The starting design was a 72-residue helical minibinder with no reliably predicted way of sitting on its target, a frog or toad version of the actin-binding protein profilin. Nothing was tested at the bench: all structures and effects on binding were computed.

The target sequence was: MSGWNGYVDSLTCDKVQEACICGYKGTPSVWACTAGGTFNNITASEISALVSDNREKLFVNGLTLAGMRCSVLRDEFAVADNQVMDLRTKNPNGPTFNISICKTEQALVIVMGKAEVHGGCLNKKVFDMGKYLRCSGY

The binder began as: SKEAEELAEKLDTLIFLGKLAKALMKNFTPEQRKIVKKEYRKLKKNIKNATEEDFDSFFRLLAKYQQEADAQ

In silico complex, binder last:
């Protein structure tokens, strides 16, 4: 999976604190993630929840990523050629972060912004990577 | 302004494509790397007038070469 680290590195910038790429088919797993970050701890159960059929339940109940509670702001996983989902972490005692996730045929591309980074920037980053991965057969 | 926002979006895309190309070119042949670098310079030089099709064409070039690298 050495090539997956390259994709993760390409997503990392001044605005993105963590990125990862996960497989969601078969036994879900993290394929690559930012070194020293928290996304390596994303569980198979958490990945399965992201792609679950009951999308309304995600809005109502929220979800976790590596144990971090998140609320769903926008979910376009069902929208062909877009398949992006926007989240915001919950933290009663500190900063919150925007997260964007793009779903491709085989992978999830996840980025978490630094504090005060707009979700639109993150949305575009995962959308662009998702477009590329689909062109590459993923 | 709207024009400034559109240019900023194009520049963000260009930067992303540059990082992606750098990460993937490690797997490309020397000839393919030359082509990718040339096409990136063209895109950068004309960024103000770049269209969605120009960005898509560059994406497809990277995808083509990565698929060839995977097939080896």
């Amino acid at each position: 999976m050495s090539g997956w680290n390259g994709y993760v590195d390409s997503l990392t910038c001044d605005k993105v604190q963590e990125a990862c790429i996960c497989g969601y088919k078969g036994t879900p797993s993290v394929w690559a993630c930012t070194a020293g970050g928290t996304f390596n701890n994303i569980t198979a159960s958490e990945i399965s929840a992201l792609v679950s059929d009951n999308r309304e339940k995600l809005f109502v109940n929220g979800l976790t990523l590596a144990g971090m509670r998140c609320s769903v702001l926008r979910d376009e996983f069902a929208v062909a050629d877009n398949q992006v989902m926007d989240l915001r972490t919950k933290n009663p005692n500190g900063p919150t972060f925007n997260i964007s996730i793009c779903k491709t045929e085989q992978a999830l591309v996840i980025v978490m912004g630094k504090a005060e980074v707009h979700g639109g920037c993150l949305n575009k980053k995962v959308f662009d990577m998702g477009k590329y991965l689909r062109c590459s057969g993923y | 302004s709207k024009e400034a926002e559109e240019l900023a979006e194009k520049l963000d895309t260009l930067i992303f494509l540059g990082k992606l190309a750098k990460a993937l070119m490690k797997n490309f042949t020397p000839e393919q790397r030359k082509i990718v670098k040339k096409e990136y310079r063209k895109l950068k030089k004309n960024i103000k007038n770049a269209t969605e099709e120009d960005f898509d064409s560059f994406f497809r070039l990277l995808a083509k070469y990565q698929q060839e690298a995977d097939a080896q």

The first design put methionine in place of Ala63, in the binder's third helix, and the prediction was unfavorable. Neither version settled into a clear position, so contacts could not explain the decline.

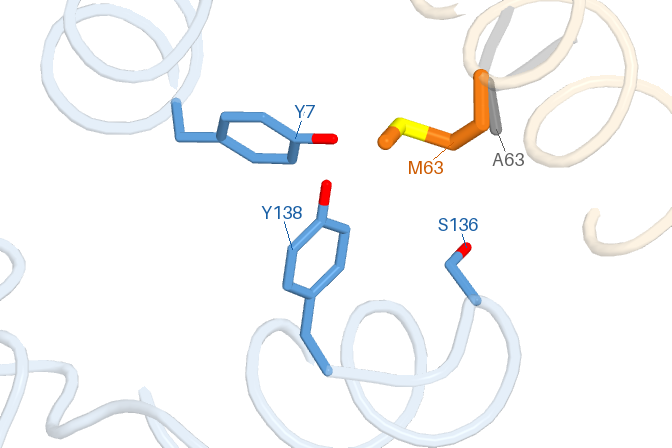
Methionine in place of Ala63 near target Tyr7, Ser136 and Tyr138, with the old side chain overlaid in gray, the new one orange and target residues blue. In every panel, a dashed line is a polar contact in that particular model; the description keeps to bonds found in a majority of the models.

With glycine in place of Leu20, methionine in place of Leu24 and leucine in place of Ala63, predicted recognition of profilin was poorer. Placement remained uncertain. Glycine may have loosened the first helix, but its effect was not isolated.

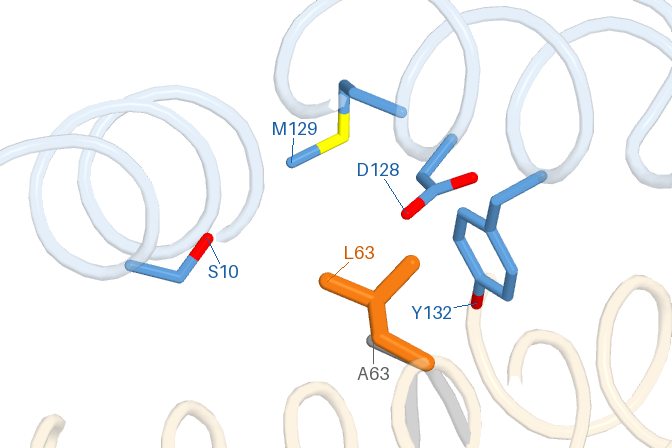
Leucine in place of Ala63, overlaid, with target Ser10, Asp128, Met129 and Tyr132.

Lysine in place of Arg60, in the third helix, gave a large predicted gain of affinity. The binder now took a definite position, although Lys60 only grazed target Cys135, too little contact to explain the gain. This design became the current lead.

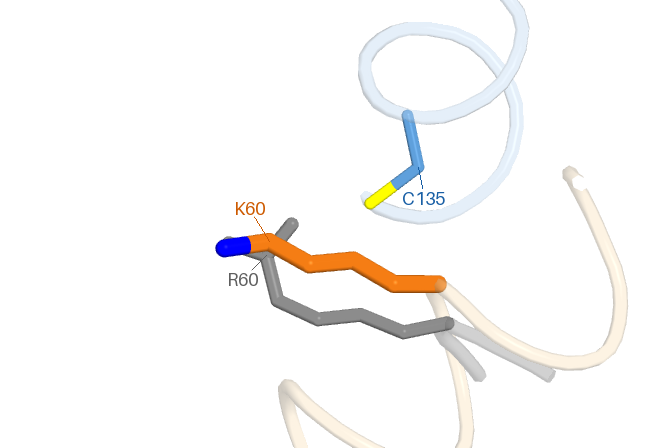
Lysine in place of Arg60, with target Cys135.

Isoleucine in place of Phe59, serine in place of Ala63 and valine in place of Asp70 had essentially no predicted effect. Ile59 kept the ring's contacts with target Lys131 and Tyr132 and added Asp128, while Ser63 hydrogen-bonded to target Cys135 and Ser136, where alanine had simply packed. The first helix lost contacts with target Lys124, perhaps offsetting these additions, and the swaps were dropped.

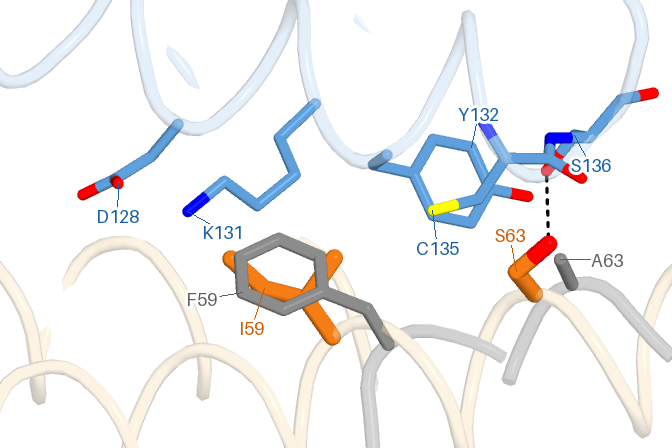
Serine in place of Ala63 and isoleucine in place of Phe59, with target Lys131, Tyr132, Cys135 and Ser136.

With histidine in place of Thr13, in the first helix, modelled recognition was far poorer. Threonine had hydrogen-bonded to target Lys124, whereas histidine left the binder without a dependable position. The larger ring probably did not fit this arrangement.

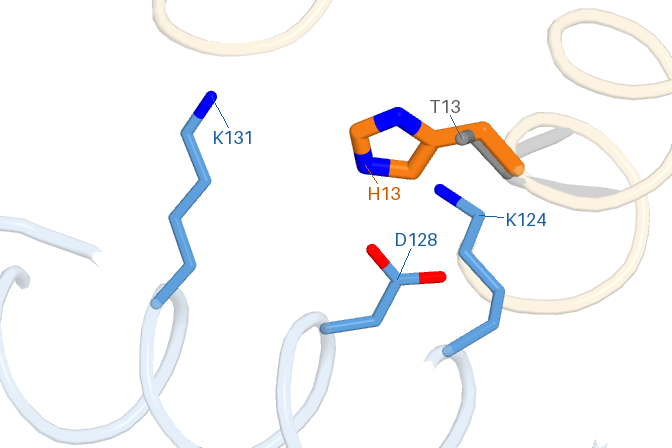
Histidine in place of Thr13, overlaid, with target Lys124, Asp128 and Lys131.

Tyrosine in place of Asp12 brought a predicted loss of affinity. Both side chains rested against target Lys124. Farther along the first helix, however, Lys19 lost its hydrogen bond to the backbone of target Ser10 and approached target Lys125, suggesting a cost from repulsion between positive charges.

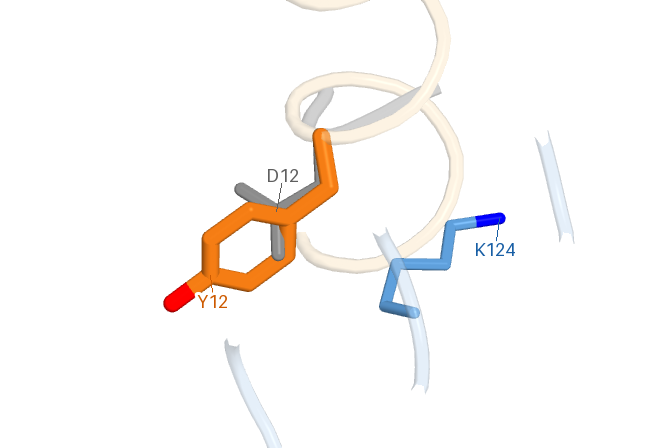
Tyrosine in place of Asp12, with target Lys124.

The next design combined tyrosine in place of Asp12, methionine in place of Phe55 and lysine in place of Asp56, and the prediction was favorable. In the third helix, Met55 reached target Tyr132, where phenylalanine had made no lasting contact. Lys56 exchanged the aspartate's salt bridge to target Lys131 for packing against Tyr132 and Cys135.

The binder also shifted, drawing its Thr13 and Phe16 onto target Tyr132 and breaking the threonine's bond to target Lys124. Enclosing the tyrosine ring plausibly outweighed the lost polar contacts. All three swaps passed into the current lead.

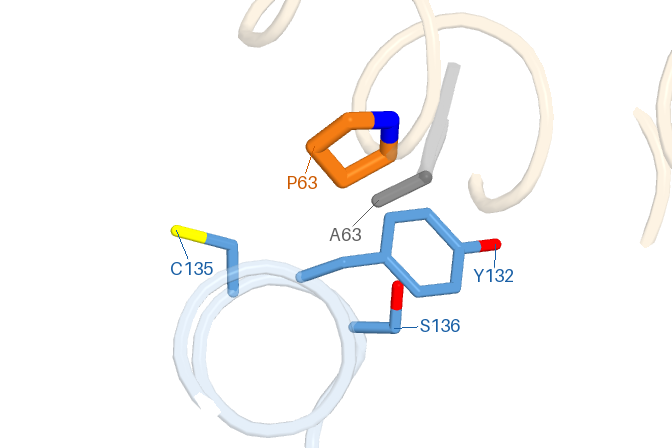
Proline in place of Ala63, with target Tyr132, Cys135 and Ser136.



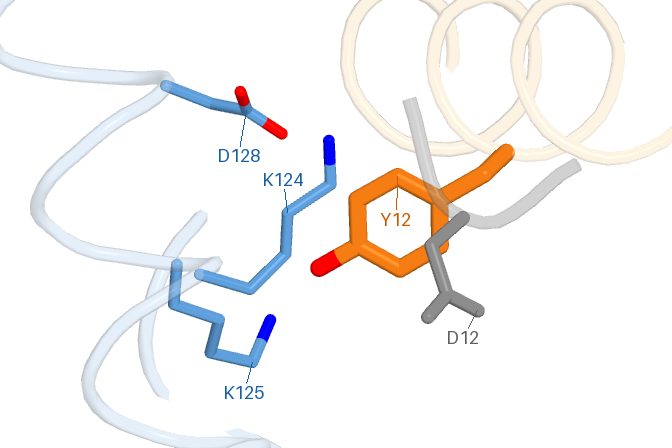
Tyrosine in place of Asp12, with target Lys124, Lys125 and Asp128.

With aspartate in place of Tyr12, aspartate in place of Lys19 and alanine in place of Gln67, predicted recognition was about the same. The repulsion between binder Lys19 and target Lys125 disappeared, but so did a hydrogen bond from binder Gln67 to target Tyr138, and Asp12 only brushed target Lys124. Gains and losses may have cancelled, and the current lead stood.

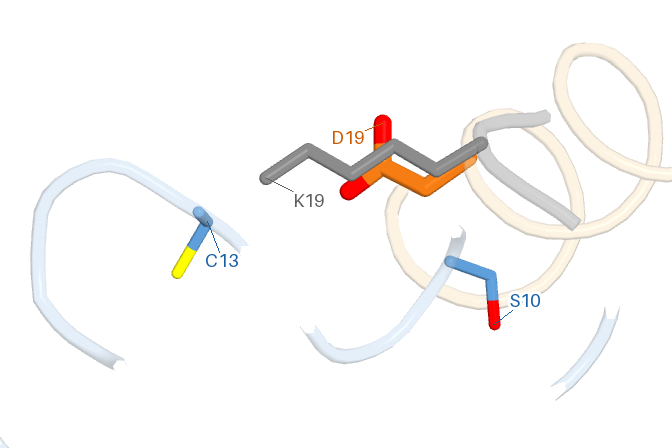
Aspartate in place of Lys19, with target Ser10 and Cys13.

Histidine in place of Thr13, lysine in place of Arg41 and glutamate in place of Gln67 produced a predicted gain of affinity. Where threonine had only leaned on target Tyr132, His13 also hydrogen-bonded to it and packed against target Asp128. Glu67 kept the bond to target Tyr138 and added packing, while Lys41, in the second helix, stayed outside the interface. Binder Leu17 also met target Tyr132. The earlier shift may have made room for histidine, though no single swap could be credited. This became the current lead.

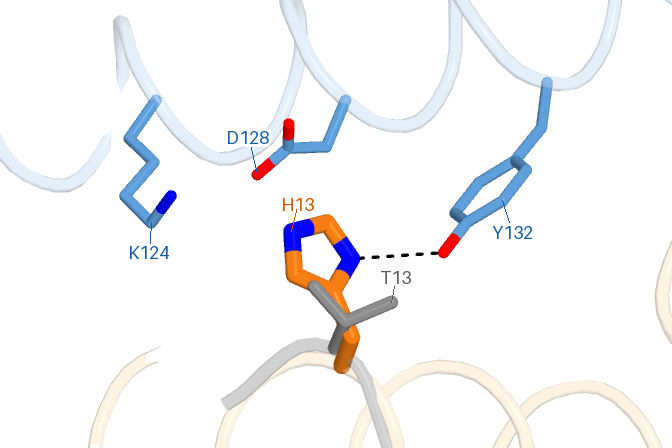
Histidine in place of Thr13, with target Lys124, Asp128 and Tyr132.

Histidine in place of Phe59 was predicted to be strongly unfavorable. Phenylalanine had nestled among target Tyr7, Tyr132, Leu133 and Ser136. Histidine formed hydrogen bonds there but kept the packing only with Tyr132, suggesting that polar bonds were a poor exchange for a hydrophobic ring at this spot.

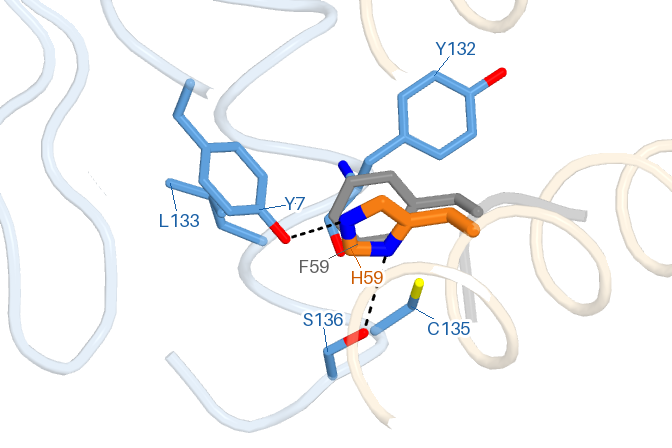
Histidine in place of Phe59, with target Tyr7, Tyr132, Leu133 and Ser136.

With tyrosine in place of both Phe16 and Phe59, and threonine in place of Asp70, computed recognition was far poorer. Phe16 had lain against target Asp128, Met129 and Tyr132, and Asp70 had hydrogen-bonded to the backbone of target Gly3. The binder now had no clear placement, possibly because the added hydroxyls were hard to bury.

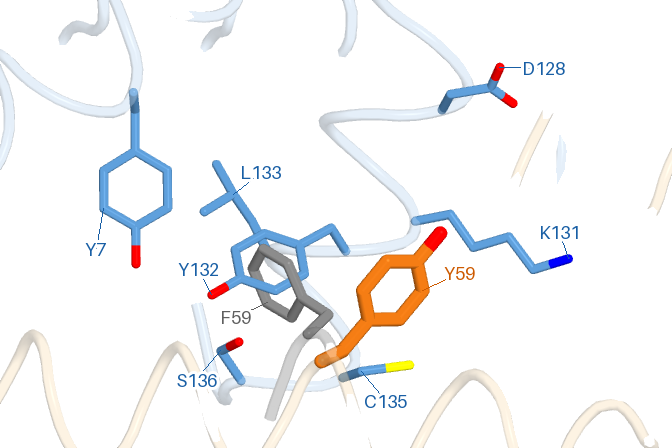
Tyrosine in place of Phe59, with target Tyr7, Tyr132, Leu133 and Ser136.

Arginine in place of His13, phenylalanine in place of Met55 and isoleucine in place of Ala63 caused a large predicted loss of affinity. His13 and Met55 had both touched target Tyr132, and Ala63 had skimmed target Tyr7 and Ser136. No reliable arrangement survived, perhaps because the bulkier side chains crowded the interface. An earlier design, made from the Lys60 lead just before the binder shifted, had put arginine in place of Thr13, asparagine in place of Ala23 and proline in place of Ala63, also with a large predicted loss. It too lacked a clear placement: threonine's bond to target Lys124 was removed, and proline may have distorted the helix where alanine had met target Cys135 and Ser136.

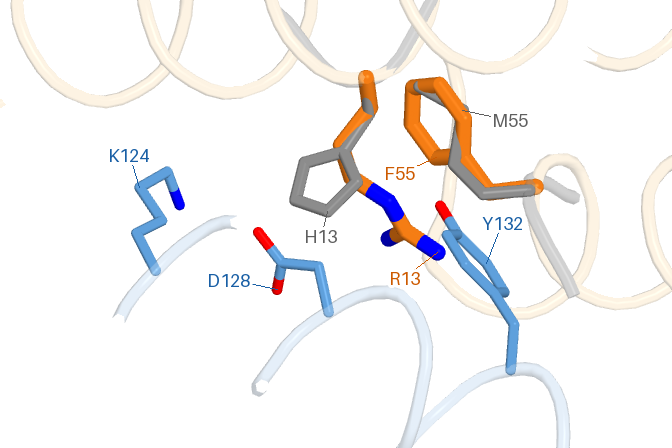
Arginine in place of His13 and phenylalanine in place of Met55, overlaid, with target Lys124, Asp128 and Tyr132.

Valine in place of Leu24, tyrosine in place of Lys56 and valine in place of Phe59 were strongly unfavorable in the prediction. Val24 still met target Gly6 and Tyr7, but Tyr56 lost target Lys131, and Val59 no longer reached target Tyr7, Leu133 or Ser136. Binder Glu67 also lost its bond to target Tyr138. Underfilling the space at position 59 was one plausible cause.

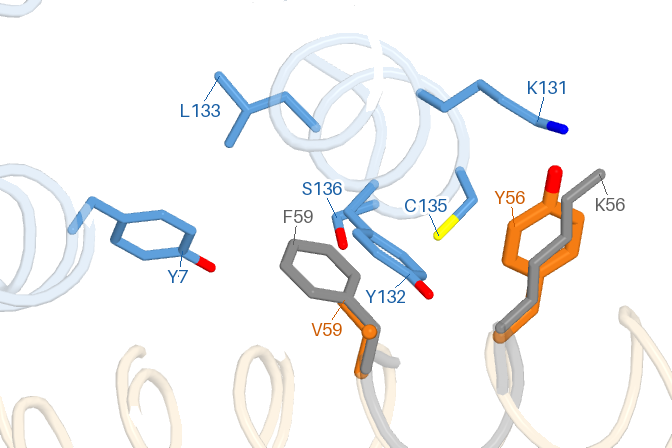
Valine in place of Phe59 and tyrosine in place of Lys56, with target Tyr7, Lys131, Tyr132 and Cys135.

With asparagine in place of both His13 and Ala23, and phenylalanine in place of Asn27, predicted recognition was poorer. Asn13 kept the hydrogen bond to target Tyr132 but lacked the ring's packing, and binder Lys19 again neared target Lys125. New contacts from Asn23 to target Asp9 and from Phe27 to target Met1 apparently did not compensate.

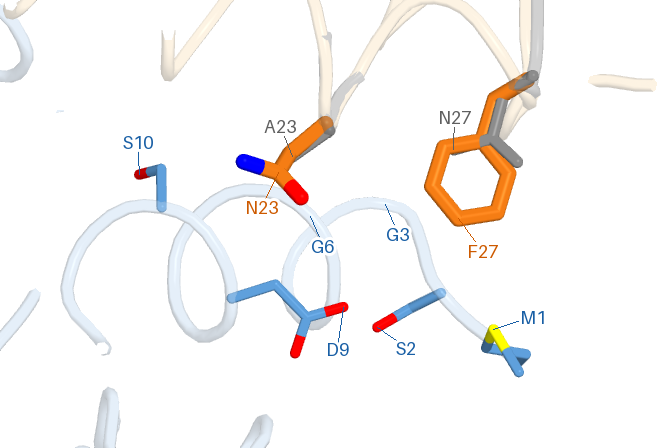
Asparagine in place of Ala23 and phenylalanine in place of Asn27, with target Met1, Gly6, Asp9 and Ser10.

Asparagine in place of Ala23, alone, left predicted affinity about unchanged. It stayed against target Gly6 and traded Ser10 for Asp9, suggesting that the preceding loss involved the other swaps. It was not kept.

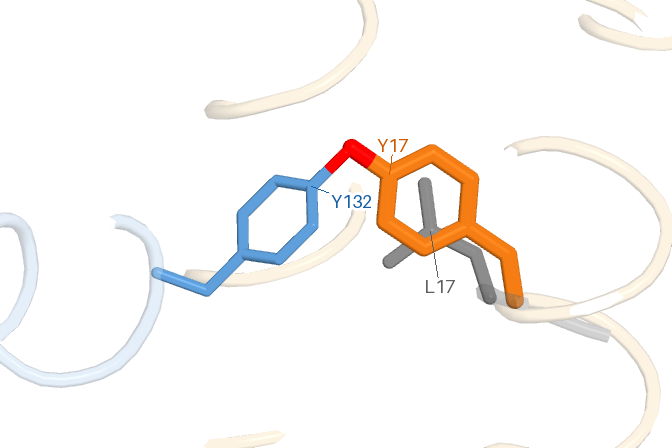
Tyrosine in place of Leu17, overlaid, with target Tyr132.

Between those two designs came tyrosine in place of Leu17, in the first helix, which was predicted to be strongly unfavorable. Leucine had rested against target Tyr132, and the larger, more polar ring left the binder with no settled position, probably for lack of room.

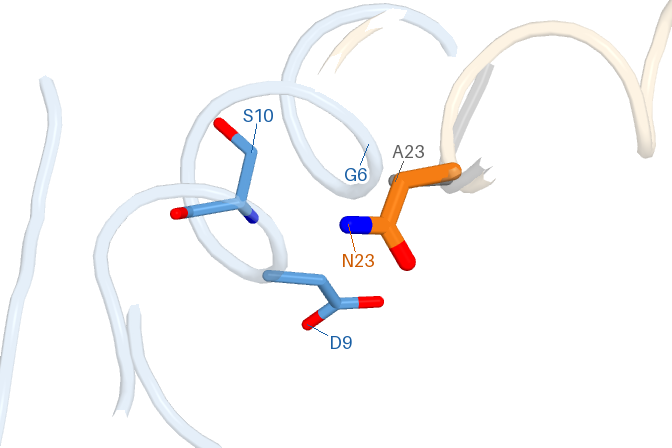
Asparagine in place of Ala23, with target Gly6, Asp9 and Ser10.

The best design overall carried Tyr12, His13, Lys41, Met55, Lys56, Lys60 and Glu67. It had a well-defined modelled interface and was predicted to bind far better than the start.

Its sequence was: SKEAEELAEKLYHLIFLGKLAKALMKNFTPEQRKIVKKEYKKLKKNIKNATEEDMKSFFKLLAKYQEEADAQ

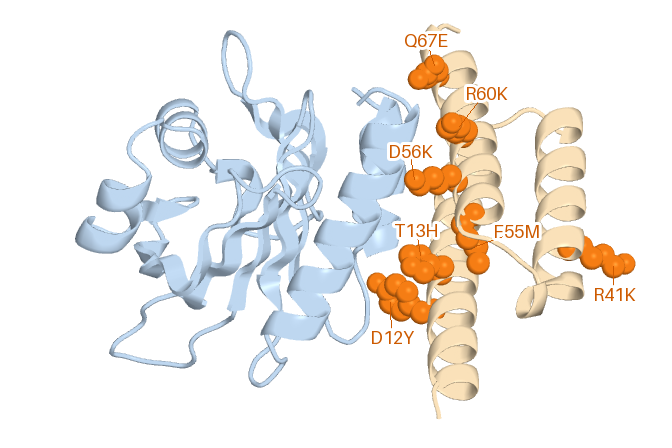
The final complex, with profilin pale blue, the binder pale orange and side chains that differ from the start as orange spheres.

The predictions favored a binder that surrounded target Tyr132 from two helices, with His13, Phe16 and Leu17 on the first and Met55, Lys56 and Phe59 on the third. Single swaps supported a hydrophobic ring at binder position 59, leucine over tyrosine at 17 and lysine over arginine at 60. Combined swaps suggested phenylalanine at 16, long flexible side chains at 55 and 56, and, once the binder had shifted, a ring able to pack and hydrogen-bond at 13. Around this center, binder Leu20, Ala23 and Leu24 covered the target's N-terminal helix, while Glu67 and Asp70 supplied hydrogen bonds at the edge.

The predictions generally disfavored polar or much smaller replacements for Phe59, arginine at 13, and bulky residues or proline at 63, although several of these were seen only alongside other swaps. Added hydrogen bonds were not predicted to make up for lost packing at the center.